# Reshaping a nanobody against MIF, swap by swap

The target is a bacterial macrophage migration inhibitory factor (MIF).

Target sequence: MSYLVFCTFDLKNATSQDYQNAYADLANIGLKKVVVNNSGAQVVIPTTAAMGAFNGSDASAVCTDIRSRVQATFAKRGFKSEIFVVTGGDWAWASGAT

Starting nanobody: EVQLVESGGGVVQPGGSLRLSCAASGFTISNAFMYWYRQAAGIERELIASIFYDGDIYYVDSVKGRFTISRDNSENTMYLQMNSLRAEDTGLYYCTAYEVDDGLPTLPPTNDYWGQGTLVTVSS

Structure prediction before any mutation:
Amino acid sequence: MSYLVFCTFDLKNATSQDYQNAYADLANIGLKKVVVNNSGAQVVIPTTAAMGAFNGSDASAVCTDIRSRVQATFAKRGFKSEIFVVTGGDWAWASGAT
Amino acid sequence: EVQLVESGGGVVQPGGSLRLSCAASGFTISNAFMYWYRQAAGIERELIASIFYDGDIYYVDSVKGRFTISRDNSENTMYLQMNSLRAEDTGLYYCTAYEVDDGLPTLPPTNDYWGQGTLVTVSS
Repeated sequence: MSYLVFCTFDLKNATSQDYQNAYADLANIGLKKVVVNNSGAQVVIPTTAAMGAFNGSDASAVCTDIRSRVQATFAKRGFKSEIFVVTGGDWAWASGAT
Repeated sequence: EVQLVESGGGVVQPGGSLRLSCAASGFTISNAFMYWYRQAAGIERELIASIFYDGDIYYVDSVKGRFTISRDNSENTMYLQMNSLRAEDTGLYYCTAYEVDDGLPTLPPTNDYWGQGTLVTVSS
């Protein structure tokens, strides 16, 4: 069964290049800052966040699995970080601006 | 069809060794992040080792120096060499892969793969 995973993160003492590297690395593991809505349009998720879909047995298992992949990815770069992950099976998302 | 098939699990005494294999079909492992997870009874499964598509390797502290992850691209197979096994290493060991792409997320996910697991029991 597939689950939507939303991840937000802060990098400590980081440059803008460090954030660009973080986004690129997360995209390579399936957490993208650009997603497609129901009409086919591209939406850029607000800063320091990325989202993707993953297979698993339940939302809790997927949440733990993907959090640990993000930790491994950021550890490889030597980042000090704070990571927050949300996972759901019956998900919806929407975007808007003011 | 994509498959990941784990093998090499079994019963071993403390201090012993096992080598797990994860044979992949339907994709090329050199273009994927590959991971080993383990799950002890009653506990959430945990990531223990990764080999990134660029060849870089990550281990959690509890297995560093005892476990070695590797891959053989010609066999399309990932391995986990487990040495100095302890009772707390007992569990079901899963391999999993994320095949790298630069596309947008799809549903259902088409490049996130899991094996069925192989059981490792460390007992005296």

All structures and outcomes here are computed, not measured in experiments.

## Step 1: L104E, P105F, T106S

In the binder's CDR3 loop (numbering is sequential along each chain), L104 rests on target Q42, P105 lies against target K32 and V35, and T106 has no steady partner. What happens when they become glutamate, phenylalanine and serine?

The variant scores below the starting design, which remains the template, the best design so far. It has no reliable pose, so contacts cannot explain the drop.

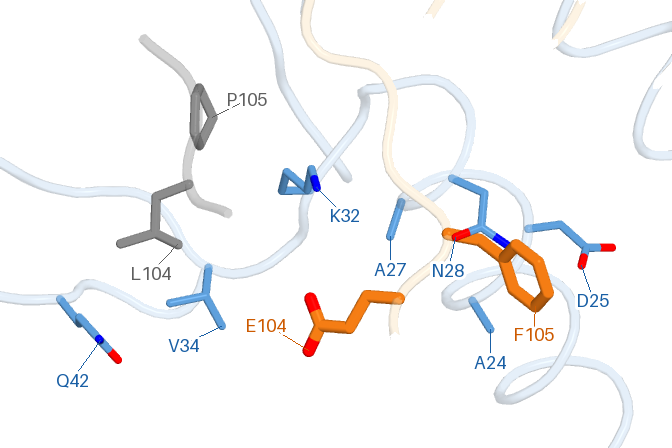
P105F and L104E laid onto the template's pose near target K32, V34 and Q42, with old side chains gray, new ones orange and target residues blue. The close-ups each come from a single predicted structure, whose polar contacts are dashed; the text counts only contacts that most of the models share.

## Step 2: D54I, T96S, D102P

The binder's CDR2 residue D54 forms a salt bridge with target K76. In CDR3, T96 hydrogen-bonds to target R69, while D102 makes no lasting contact. How do isoleucine, serine and proline fare in their places?

Together they are computed to be unfavorable and are dropped. The pose is uncertain, though isoleucine's inability to form a salt bridge may contribute.

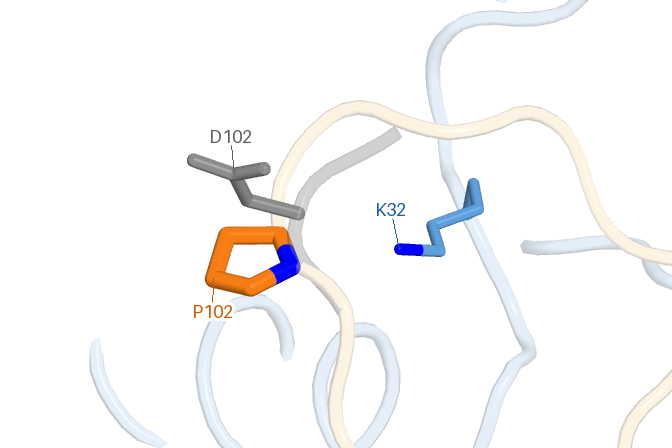
D102P overlaid on the template's pose, with target K32.

## Step 3: T106S

Binder T106 has no regular contact with MIF. Does trimming its methyl group matter?

It does: serine scores below the template, and threonine stays. No dependable pose emerges. The branched side chain may help shape CDR3, but that is conjecture.

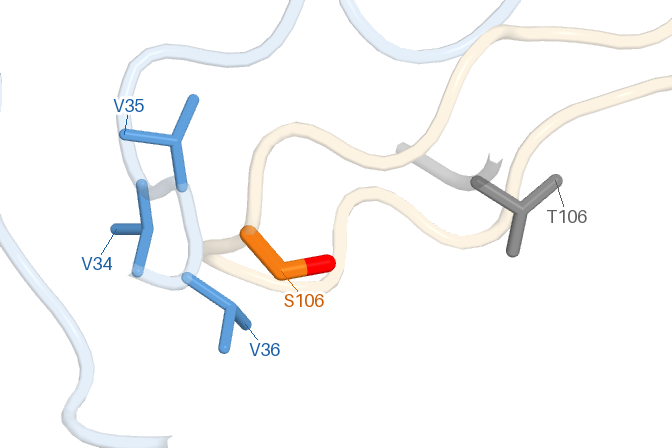
T106S placed on the template's pose beside target V34, V35 and V36.

## Step 4: P105F

Binder P105 sits against target K32 and V35. What does phenylalanine do here on its own?

The swap is expected to reduce affinity and is not kept. With no trustworthy pose, it is unclear whether the added bulk or the loss of proline's rigidity is responsible.

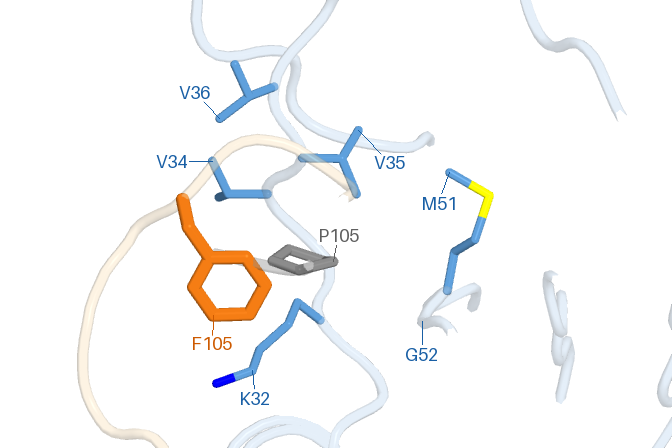
P105F laid onto the template's pose near target K32, V35, M51 and G52.

## Step 5: L104E

Binder L104 leans on target Q42. How does a negative charge compare with this hydrophobic side chain?

Glutamate is computed to be unfavorable, so leucine remains. The variant cannot be placed with confidence; perhaps a charge is a poor match for the nearby target valines.

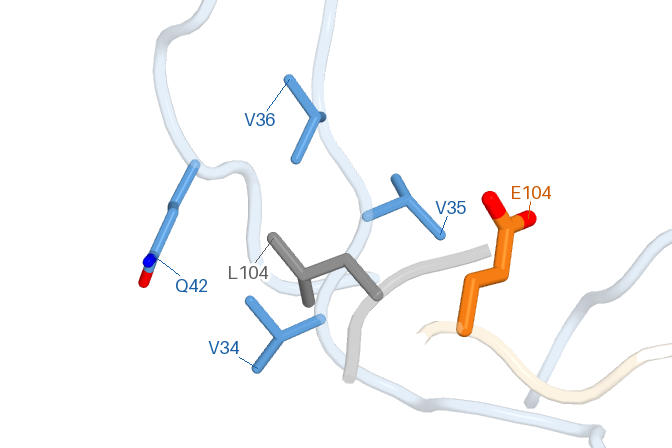
L104E overlaid on the template's pose, with target V34, V35, V36 and Q42.

## Step 6: F33N

In the binder's CDR1, F33 packs against N28 and I29 at the end of a target helix. What comes of exchanging the ring for a small amide?

The swap is expected to enhance affinity greatly, and it joins the template. N33 hydrogen-bonds to the backbone of target N28, and binder V100 now packs on N28 too. Helix ends often expose backbone groups with unmet hydrogen-bonding capacity, which may be why asparagine suits this spot.

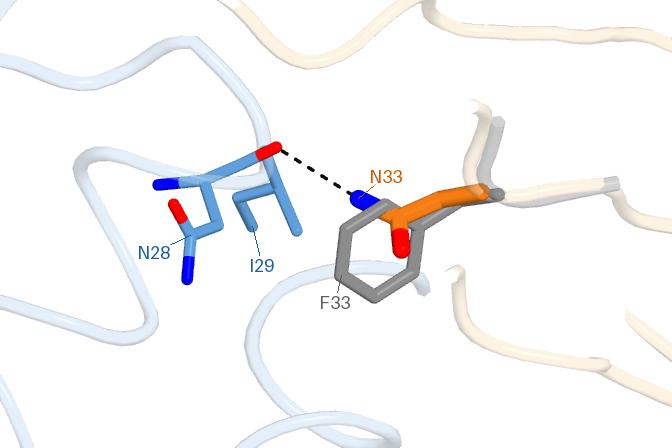
F33N beside target N28 and I29.

## Step 7: Y35D

Binder Y35, also in CDR1, lies against target R69. How does aspartate fare opposite that positive charge?

It scores below the template and is discarded. D35 does form a salt bridge with R69, and CDR3 gains contacts with target R69 and K32. However, binder framework residue Y37 loses its hold on target D65 and its hydrogen bond to R69. The new charge pair probably does not repay the disruption next door.

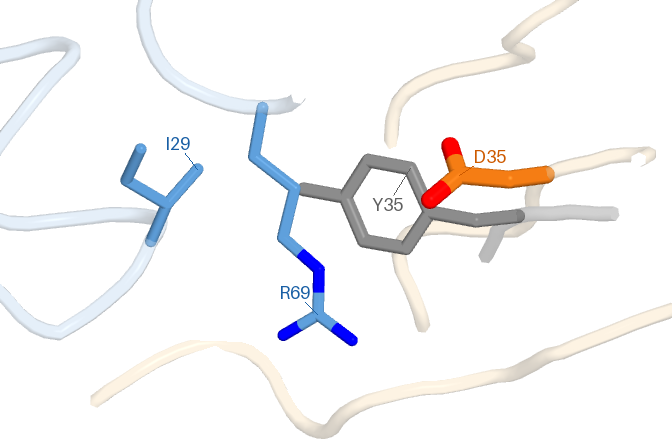
Y35D with target I29 and R69.

## Step 8: Y98T, P108G, P109I

In CDR3, Y98 covers target N28, I29, G30 and F54. Binder P108 grazes target S2, and P109 rests on target S2, A53 and F54. What follows from replacing the tyrosine and both prolines?

The result is computed to be about neutral, and the template stands. T98 hydrogen-bonds to target R69, G108 brushes A53, and I109 packs on S2, F54 and N55. Elsewhere, the loop's backbone gains hydrogen bonds to target K32, while binder D54 loses its salt bridge. Gains and losses appear to cancel.

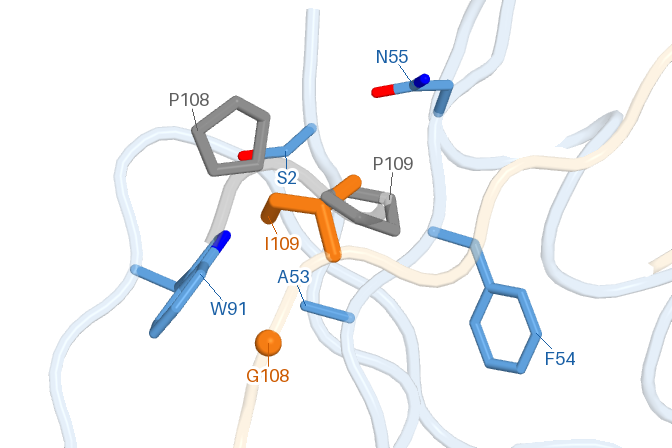
P109I and P108G near target S2, A53, F54 and N55.

## Step 9: Y58S

The binder's CDR2 residue Y58 lies across A72 and A75 on a target helix. What if it shrinks to serine?

The swap is expected to reduce affinity, so tyrosine stays. S58 only just reaches A72. Alanines leave a low, nonpolar patch on a helix, and a broad ring probably covers it better than a short polar group.

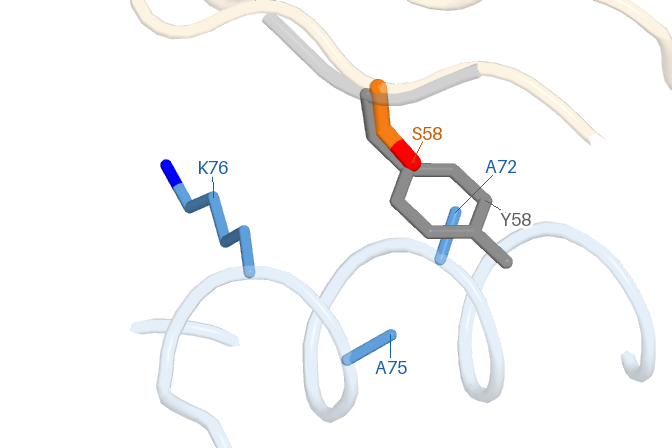
Y58S facing target A72, A75 and K76.

## Step 10: V100H

V100 in CDR3 packs against target N28. How does the larger, more polar histidine compare?

It is computed to be unfavorable and is set aside. H100 hydrogen-bonds to N28, but binder Y53 loses its own bond to that residue. The salt bridge from binder D101 to target K32 also goes, as does the packing of binder F52 on target A72. The new bond seems to cost more than it brings.

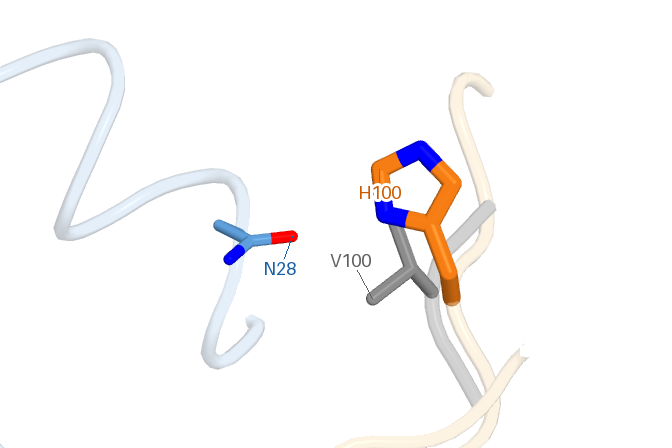
V100H next to target N28.

## Step 11: Y35A, S50L, D101F

Binder Y35 rests on target R69, and S50 in CDR2 skims target A72. D101 in CDR3 holds target K32 through a salt bridge and a backbone hydrogen bond. What do nonpolar replacements do?

They score far below the template and are rejected. A35 has no steady contact, L50 still only skims A72, and F101 keeps the backbone bond without the salt bridge. Binder N33 also trades its bond to the backbone of target N28 for one to the side chain. Several losses probably add up, though their shares cannot be separated.

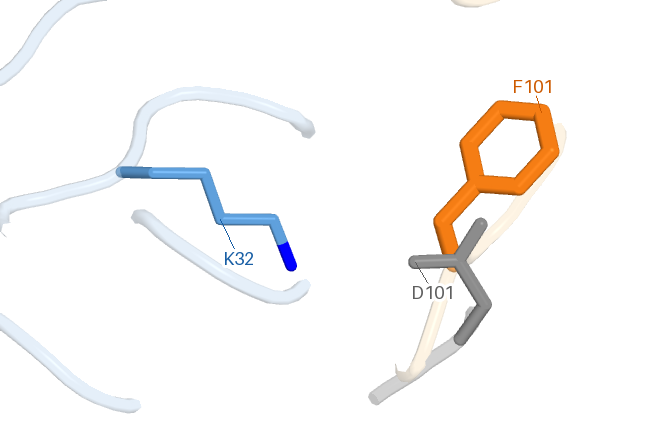
D101F beside target K32.

## Step 12: Y53L, I57T, P105F

In CDR2, Y53 packs on and hydrogen-bonds to target N28, while I57 has no steady partner. In CDR3, P105 touches target K32 and V35. How does this combination fare?

It scores above the template, and all three swaps are carried forward. Neither L53 nor T57 makes lasting contact. F105 settles among target L4, K32, V35, M51, G52 and A53, and its backbone hydrogen-bonds to that of V34.

Filling this largely hydrophobic patch is a plausible source of the gain. Yet P105F alone is unfavorable in step 4, so any benefit seems to depend on N33, the accompanying swaps, or both.

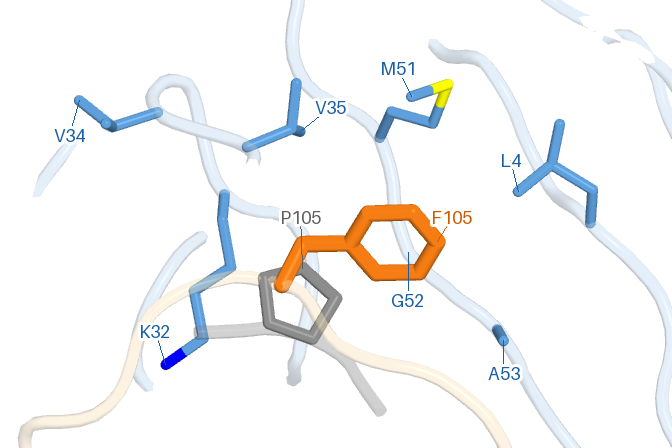
P105F among target L4, K32, V34, V35, M51, G52 and A53.

## Step 13: D54Y, D56Y, T96D

CDR2 residues D54 and D56 both form salt bridges with target K76, and binder T96 hydrogen-bonds to target R69. What happens with tyrosines facing the lysine and an aspartate facing the arginine?

The set is expected to reduce affinity sharply and is not adopted. No credible pose is found. Removing both acidic partners of K76 is a likely cost, but T96D could also contribute.

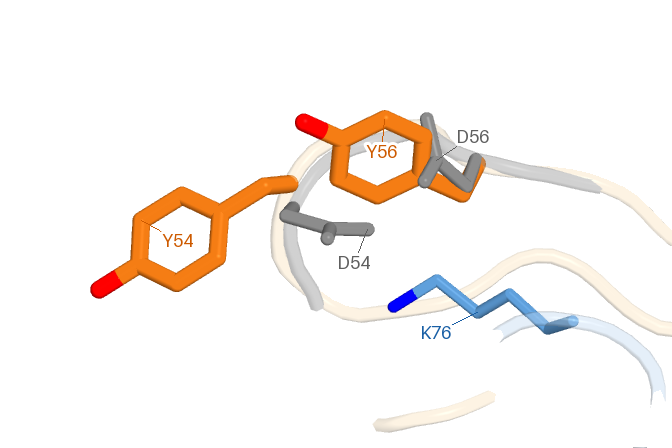
D56Y and D54Y laid onto the template's pose, with target K76.

## Step 14: D56I, L104H, P109S

Binder D56 packs on and pairs with target K76. In CDR3, L104 now lies on target V34, V36 and Q42, and P109 on target S2, A53 and F54. What is the effect of isoleucine, histidine and serine here?

Predicted affinity is about unchanged, so the template is retained. I56 keeps the packing without the salt bridge, H104 merely grazes target K32, and S109 makes a backbone-to-backbone hydrogen bond with target A53. Binder F105 loses touch with target L4, M51 and A53. The new bond may compensate, but the contacts do not fully explain the tie.

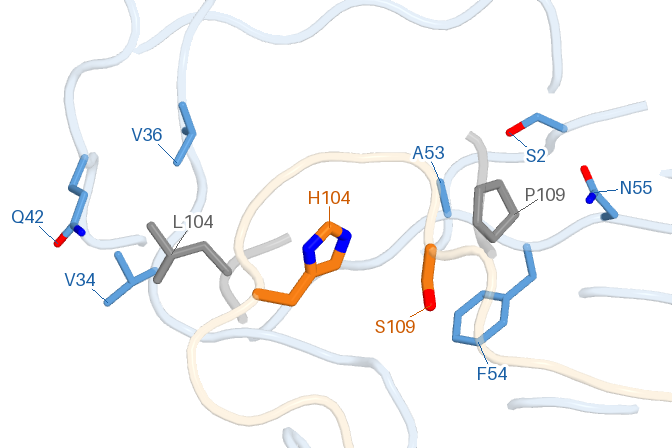
P109S and L104H with target S2, V34, V36, Q42, A53 and F54.

## Step 15: N33F

Binder N33 hydrogen-bonds to the backbone of target N28. How does the original phenylalanine perform in the current template?

It is computed to be strongly unfavorable, and asparagine stays. F33 again packs on target N28 and I29 without the hydrogen bond, and binder E44 stops packing on target T64. This mirrors step 6 and suggests that the backbone bond is worth more than the ring's packing.

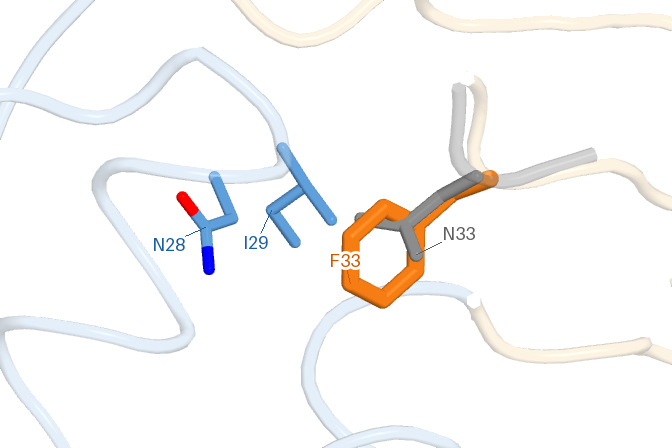
N33F against target N28 and I29.

## Step 16: Y35H

Binder Y35 packs against target R69. What changes with a smaller aromatic ring?

Very little: histidine scores about level with the template, which keeps tyrosine. H35 still lies on R69, and binder N33 gains contact with target I29. Set beside the aspartate result, this suggests that a flat ring is what matters here.

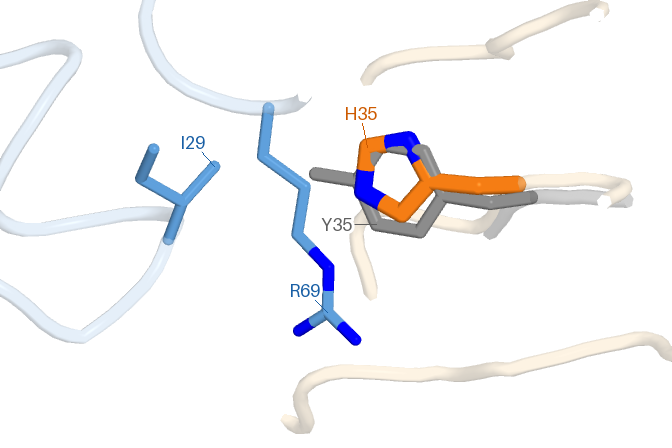
Y35H near target I29 and R69.

## Step 17: N33D, Y58G, L104D

Binder N33 bonds to the backbone of target N28, Y58 covers target A72 and A75, and L104 rests on target V34, V36 and Q42. What results from swaps in all three CDRs at once?

The variant scores far below the template and is dropped. Its pose is unreliable, so no single swap can be blamed. Still, shrinking Y58 and making position 104 acidic echo the unfavorable swaps of steps 9 and 5, and aspartate lacks asparagine's side-chain hydrogen-bond donor.

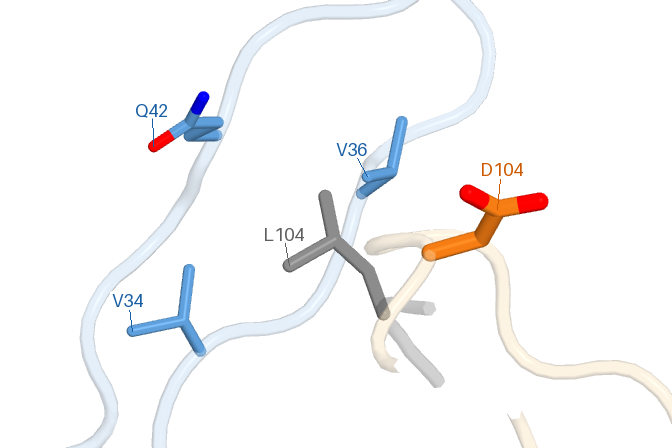
L104D overlaid on the template's pose by target V34, V36 and Q42.

## Step 18: N33Y

Binder N33 reaches the backbone of target N28 with its amide. How does tyrosine, a ring with a hydrogen-bonding tip, compare?

It is expected to reduce affinity, so N33 remains. Like phenylalanine, Y33 packs on target N28 and I29 without bonding to the backbone. Its hydroxyl probably sits too far out to replace the amide.

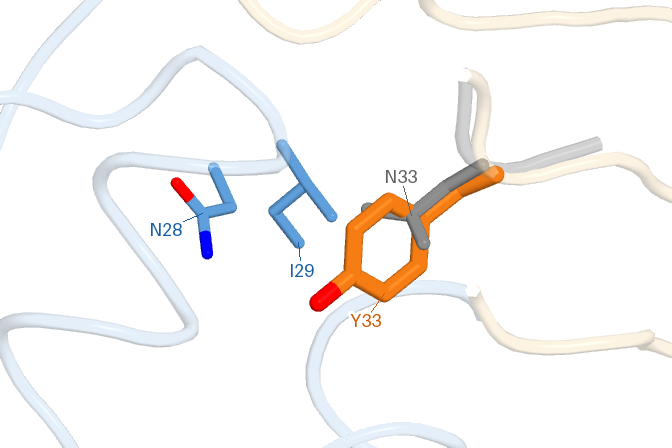
N33Y alongside target N28 and I29.

## The final design: F33N, Y53L, I57T, P105F

The best design is the template from step 12. It scores far above the start, and its interface is predicted with moderate confidence.

Final sequence: EVQLVESGGGVVQPGGSLRLSCAASGFTISNANMYWYRQAAGIERELIASIFLDGDTYYVDSVKGRFTISRDNSENTMYLQMNSLRAEDTGLYYCTAYEVDDGLFTLPPTNDYWGQGTLVTVSS

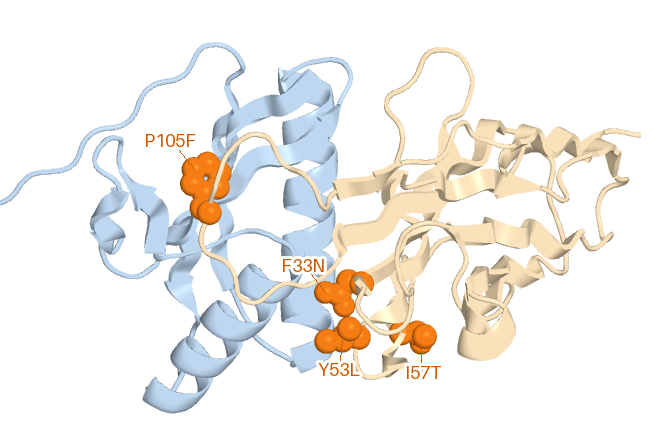
The final complex, with the target pale blue, the binder pale orange and the side chains changed by F33N, Y53L, I57T and P105F as orange spheres.

## What this target wants from a binder

The clearest preference in the predictions is for a small, neutral amide at binder position 33, bonded to the backbone of target N28. Large aromatics do worse there.

Along the target helix that carries D65, R69 and K76, the predictions favor rings and complementary charges. Binder position 35 suits tyrosine or histidine against R69, and position 58 suits a broad ring over A72 and A75. In the model, framework residues Y37, R45 and W114 hold target D65, while binder T96 and D112 engage R69. Aspartates at 54 and 56 meet K76, and keeping at least one of those salt bridges looks prudent.

On the target's strands, the predictions favor a largely hydrophobic stretch of CDR3: L104 over V34 and V36, and F105 in the patch around L4, V35 and M51. That phenylalanine is favorable only in company with the other retained swaps. Nearby, binder position 106 prefers threonine to serine, and D101 pairs with target K32.

The predictions argue against acids at binder positions 35 and 104, a small residue at 58, and histidine at 100. As Y35D and V100H suggest, a new salt bridge or hydrogen bond can be a net loss when it displaces its neighbors' contacts.